# Designing a nanobody against a FeoA-like domain

The target is a bacterial ferrous iron transporter FeoA-like domain-containing protein.

Target sequence: MASLSQLQVGQSARVDAIAGDTTLGQRLMALGLLPGTQLSVIRVAPLGDPITIETHGGQLSLRRADAQHVTVTVDPAQ

Starting nanobody, numbered sequentially along the chain: QVQLVESGGGLVQAGGSLRLSCAASGAISGFYSMTWFRQAPGKEREFVAAVFIRTGATTYLPSVKGRFTISRDNAKNTVYLQMSSLKPEDTAVYYCGGVDASRGITVDSYWYWGQGTQVTVSS

The two are predicted to dock like this:
């Protein structure tokens, strides 16, 4: 089990849980980050933050500070 | 500024159906997502369903999957929630929300919220 904030470009994962206050959780779910959602990291900005992920709902950029509240199971490399 | 107005709530017997509407005062094609939340008395607001406008993808709360269907009509700037096989636990105020996609999508993107519509499911 890992935090979304720890993923590297090219990794994909499934969302397990969203920690944090209710407001952040509601925003993340409305952006497509729900338990069971598949995602991939497609870009990291030159300064290392924000990260850009892709879900079936589209692309979104997250600061690592917000992404740290999303717990994921990282997909095997093969 | 876009305004969202919910309608279609009411009193219904368990097993019945309702269709909720969320009418936007402006084009919904500019939204990233449109979402239904609900809040029952004494509980926190919970996610129910979302439609992602560009991809057409939909997502549901597991307890309503198979019973509720979210859809949209871009020409009418309206999102619908078709609710079937209603249970007393579905009783809540249902809120529509929308996330603006006019600038890159982040957790800080502007959110629009409706005033809510009451759904009451009697046993």
């Amino acid at each position: 089990m890992a935090s979304l904030s720890q993923l590297q470009v090219g990794q994909s994962a499934r969302v397990d849980a969203i920690a944090g206050d209710t407001t952040l959780g509601q925003r993340l779910m409305a952006l497509g980050l729900l338990p069971g959602t598949q995602l991939s990291v497609i870009r990291v900005a030159p300064l290392g933050d924000p990260i850009t992920i892709e879900t079936h709902g589209g692309q979104l950029s997250l600061r690592r500070a917000d992404a740290q509240h999303v717990t994921v199971t990282v997909d095997p490399a093969q | 500024q876009v305004q969202l107005v919910e309608s279609g709530g009411g009193l219904v017997q368990a097993g019945g159906s309702l269709r909720l509407s969320c009418a936007a005062s402006g084009a919904i094609s500019g939204f990233y997502s449109m979402t239904w939340f609900r809040q029952a008395p004494g509980k926190e607001r919970e996610f129910v369903a979302a439609v992602f406008i560009r991809t057409g993808a939909t997502t549901y709360l597991p307890s309503v999957k198979g019973r509720f269907t979210i859809s949209r009509d871009n020409a009418k700037n309206t999102v619908y929630l078709q609710m079937s096989s209603l249970k007393p636990e579905d009783t809540a105020v249902y809120y529509c929300g929308g996330v603006d996609a006019s600038r890159g999508i982040t957790v800080d993107s502007y959110w629009y919220w409706g005033q809510g519509t009451q759904v009451t499911v009697s046993s």

All structures and binding effects here are computed, not measured, and may be mistaken.

## CDR3 and CDR2 at the target surface

The first mutant, I105V with D108P, is predicted to weaken binding relative to the starting design, which remains the current lead. In CDR3, V105 preserves isoleucine's packing against target L60 and its backbone hydrogen bond to S61. Proline, however, gives up the salt bridge to target R63 and restricts the loop backbone, making it the likelier culprit.

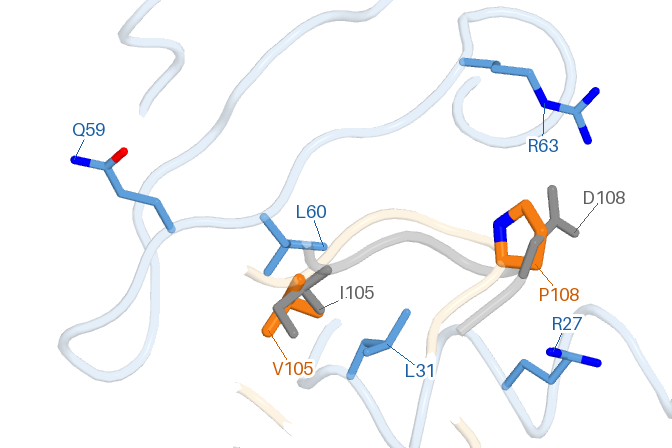
I105V and D108P near target L60 and R63, with old side chains gray, new ones orange and target residues blue. Each close-up shows one of several predicted models, with close polar atoms joined by dashes; the description keeps to bonds found in a majority of the models.

F52D with I105D is expected to reduce affinity sharply. In the lead, F52 of CDR2 covers target L31, G32 and G57, while I105 meets target L60. The mutant has no reliable bound model, but burying carboxylates on these nonpolar patches is probably costly.

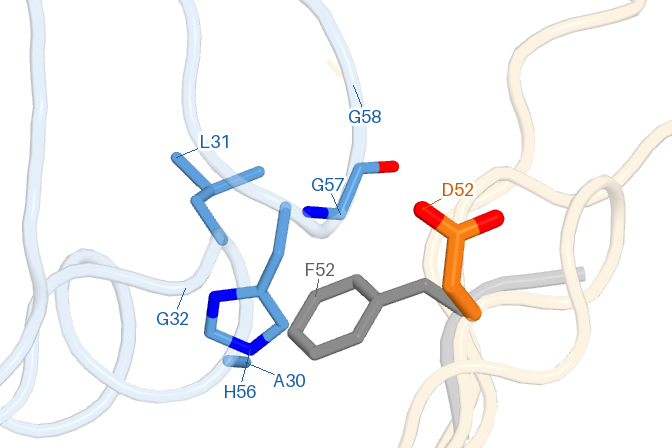
F52D, overlaid on the earlier design's pose, beside target L31, G32 and G57.

T35V with D108Y is predicted to be tolerated, with no clear gain, so the lead stays. V35 in CDR1 rests on target A30, which threonine only grazes. Y108 trades the salt bridge to target R63 for packing and a hydrogen bond with D66, suggesting that other contacts can replace that bridge.

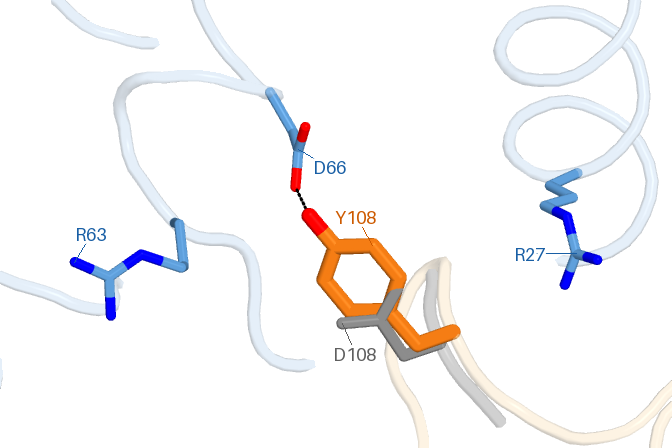
D108Y among target R27, R63 and D66.

With F52L, A57T and V107Y, the modelled interaction gets weaker. The lead's A57 touches target H56, and its V107 lies against target L28 and L31. The mutant's placement is uncertain; leucine may cover less surface than the F52 ring, and tyrosine may fit poorly among the target's leucines.

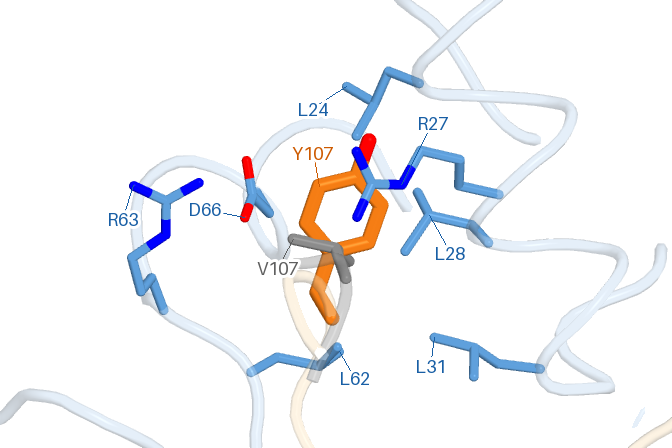
V107Y beside target L24, L28, L31 and L62.

The combination of T55Y, A57L and D108S is inferior by the score. L57 still contacts target H56, but Y55 lies over target G57 and G58 without threonine's hydrogen bond to the H56 backbone. Binder T59 also loses its bond to that histidine, and neutral S108 cannot form a salt bridge with target R63. The added bulk apparently fails to repay these polar losses.

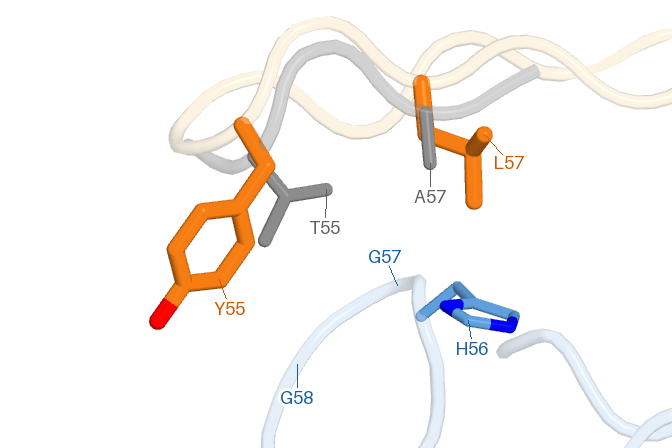
T55Y and A57L along target H56, G57 and G58.

## CDR1 and the surface around target L31

Together, Y32L, T106L and D108E are predicted to be highly damaging. The lead's Y32 hydrogen-bonds to the backbone of target L31 and lays its ring against L31, G57 and G58, whereas T106 hardly engages the target. Leucine lacks both ring and hydroxyl, and glutamate shifts the charge at 108 outward, but without a dependable structure the cause stays open.

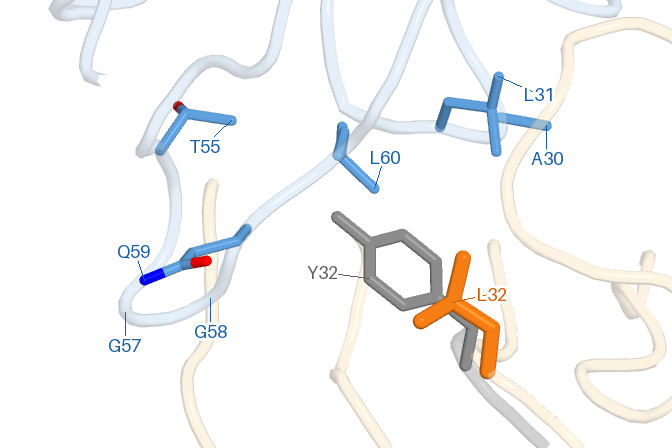
Y32L near target L31, G57 and G58.

The modelled interaction also gets much weaker with Y32P and T59S. In the lead, T59 touches target L34 and hydrogen-bonds to H56. No trustworthy complex emerges, but serine retains a hydroxyl, while proline removes tyrosine's ring and may distort CDR1, so suspicion falls on position 32.

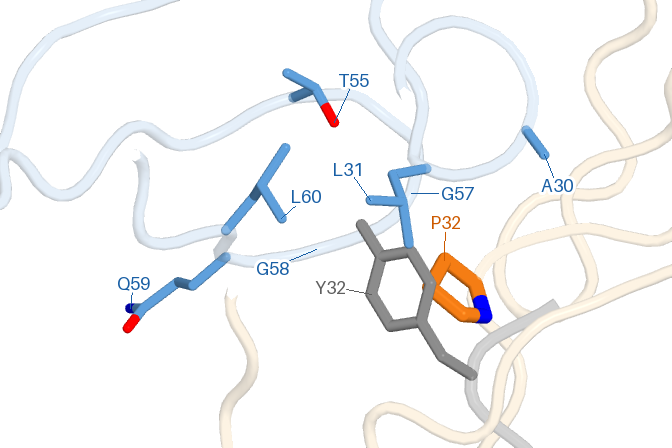
Y32P facing target L31, G57 and G58.

Y32H with V107F is expected to reduce affinity. H32 keeps tyrosine's packing on target L31 but loses the hydrogen bond and the glycine contacts. F107 reaches target L24 and D66, yet surrenders valine's contact with L31 and backbone hydrogen bond to R27. Binder I105 also loses its bond to target S61, hinting that the rigid ring displaces CDR3.

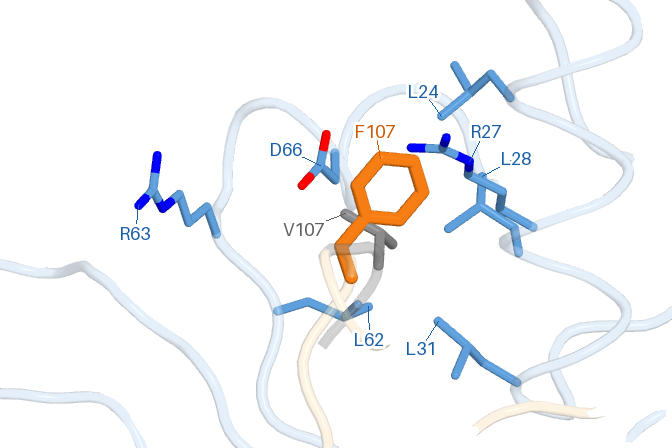
V107F among target L24, R27, L28 and D66.

Pairing Y32L with A57N is predicted to weaken binding. Leucine again removes the hydroxyl that bonds to target L31, and asparagine puts a larger, polar group where alanine meets target H56. The binding geometry is unresolved, so the contacts cannot say which matters more.

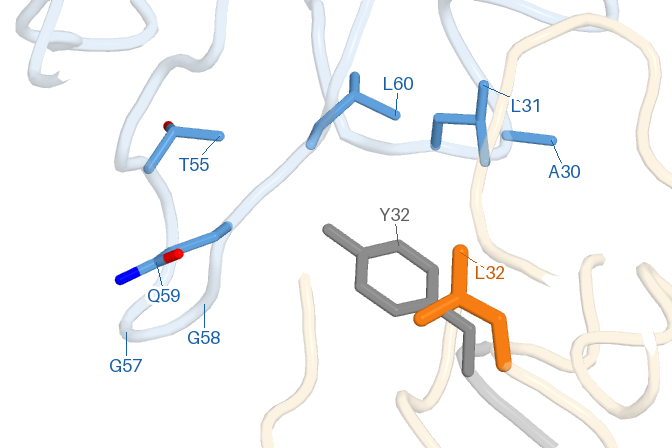
Y32L beside target A30, L31 and G58.

S33E with F52L is far inferior by the score. The lead's small S33 hydrogen-bonds to the backbone of target A30, next to the patch under binder F52. Glutamate may be too long and cannot donate such a bond, while leucine offers no flat ring. Both explanations are tentative, since the mutant cannot be placed reliably.

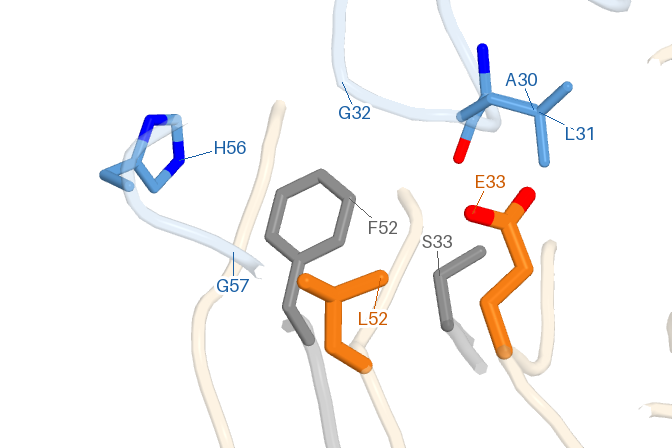
S33E and F52L near target A30, L31 and G32.

## The target's leucine patch and neighboring loops

V107L with W111F is predicted to strengthen binding, and this mutant becomes the current lead. L107 keeps valine's backbone hydrogen bond to target R27 and its packing on L28 and L31, while extending to L24, L62 and D66. F111 retains tryptophan's contacts with target R27 and A30 and adds L31. A longer aliphatic chain at 107 plausibly fills the hydrophobic patch better, although either mutation could supply the gain.

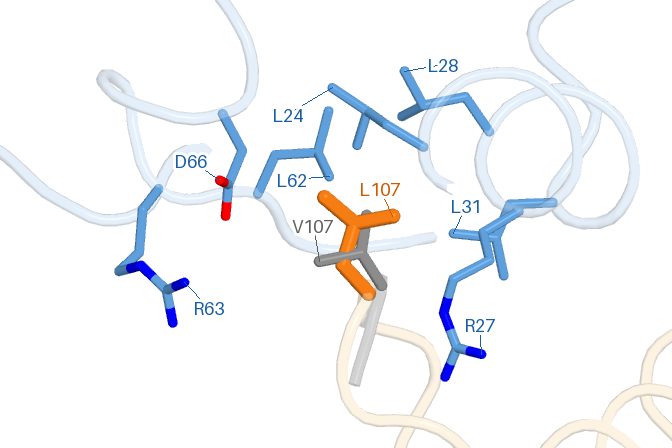
V107L among target L24, L28, L31 and L62.

Adding F52W and L107M is expected to enhance affinity, and both are carried forward. Where the lead's F52 touches target G32 and G57, the broader indole also covers A30, L31 and L34. Flexible, nonpolar M107 holds most of leucine's contacts but loses target L24 and the backbone bond to R27. The contacts point toward tryptophan as the main contributor, though it is not tested alone.

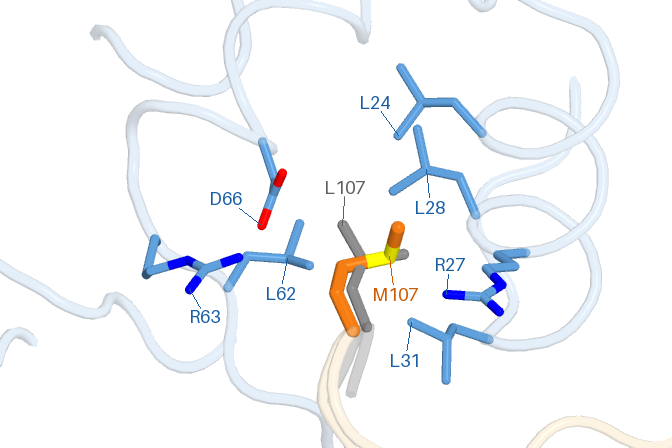
L107M beside target R27, L28, L31 and L62.

On this new lead, Y32K with D108F makes the modelled interaction much weaker. Lysine puts a charge where tyrosine rests on target L31, G57 and G58. D108 only brushes target R63 in this lead, so losing tyrosine may matter more, but no credible bound structure is available to check.

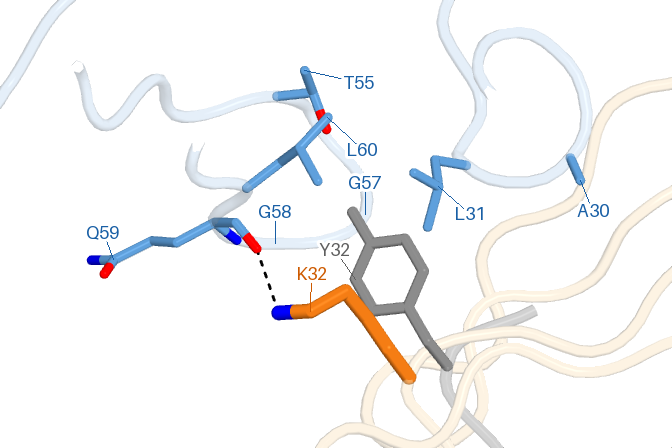
Y32K near target L31, G57 and G58.

T106R with F111A is predicted to be severely damaging. Alanine removes the ring that covers target R27, A30 and L31, and arginine adds bulk and charge where threonine skims target L31 and S61. Lost packing and crowding are both plausible, though the mutant's position on the target is uncertain.

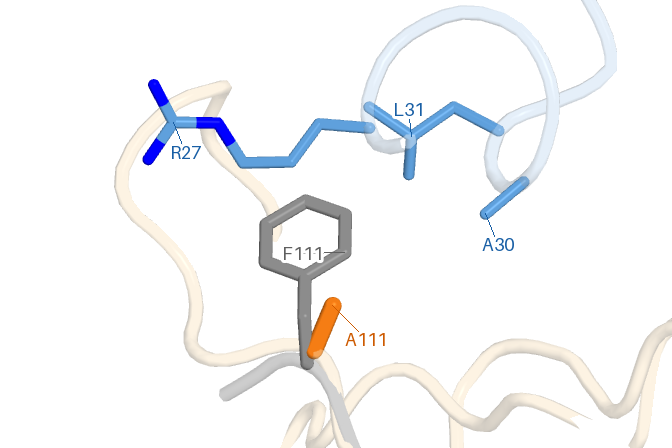
F111A opposite target R27, A30 and L31.

## The target strand from Q59 to S61

T59S, I105V and T106S together are predicted to be advantageous, and this mutant takes over as the current lead. S59 keeps the hydrogen bond to target H56 while releasing L34, and V105 preserves the packing on target L60 and the backbone bond to S61. S106 now sits against target S61, which threonine scarcely reaches. Smaller side chains may let CDR3 settle along the strand, but no single mutation can take the credit.

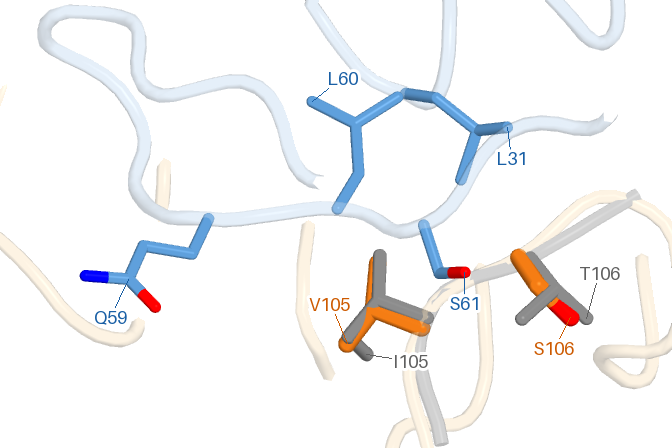
I105V and T106S along target Q59, L60 and S61.

Y32Q, S106Y and F111Y are expected to reduce affinity greatly. Q32 hydrogen-bonds to the backbones of target L31 and Q59 but loses tyrosine's packing on L31 and G57. Y106 still meets target S61, while Y111 keeps target A30 and loses R27 and L31. Binder S33 also loses its bond to target A30. New hydrogen bonds apparently do not make up for poorer packing on the helix.

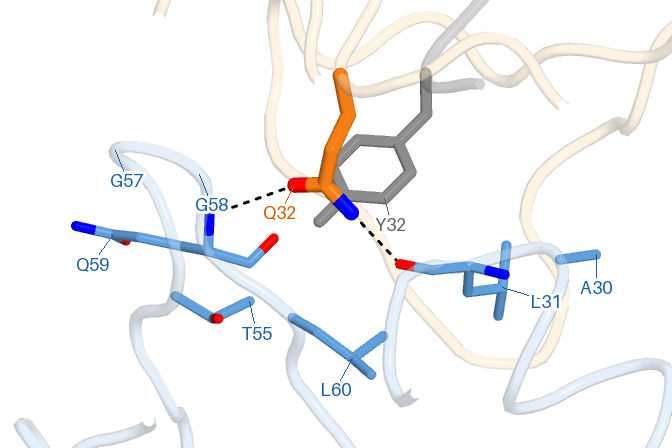
Y32Q beside target L31, G58 and Q59.

## What this target wants from a binder

The best design overall carries F52W, T59S, I105V, T106S, V107M and W111F. It is far superior to the start by the score, and its interface is predicted with confidence.

Final sequence: QVQLVESGGGLVQAGGSLRLSCAASGAISGFYSMTWFRQAPGKEREFVAAVWIRTGATSYLPSVKGRFTISRDNAKNTVYLQMSSLKPEDTAVYYCGGVDASRGVSMDSYFYWGQGTQVTVSS

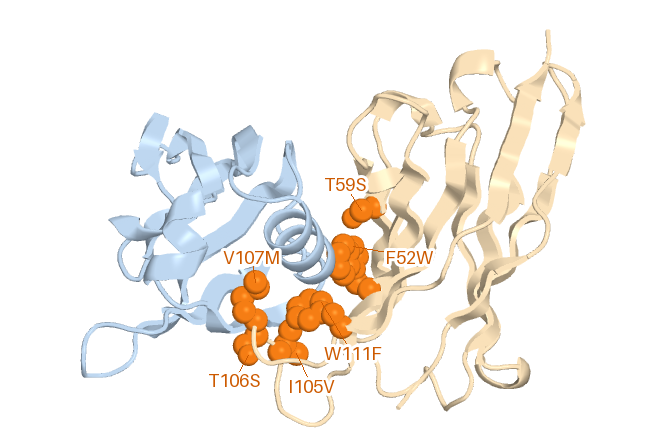
The final complex, with the target pale blue, the binder pale orange and side chains that differ from the start as orange spheres.

The predictions favor nonpolar coverage of the target helix from R27 to L31 and the nearby glycines. On the binder, that means a broad aromatic at 52, phenylalanine at 111, and leucine or methionine at 107. They also favor keeping Y32, which supplies both packing and a hydrogen bond; every mutant replacing it is predicted to bind more weakly, although each carries other mutations too.

Around this core, the models prefer small side chains: S33 bonding to target A30, T55 and S59 bonding to target H56, and V105 and S106 lying along target L60 and S61. Binder D108 pairs with target R63, though tyrosine appears tolerated there alongside T35V.

Judging from mutations made in combination, the predictions disfavor charges at binder positions 32, 33, 52 and 105, aromatic rings at 107, bulky residues at 106, and removal of the ring at 52 or 111.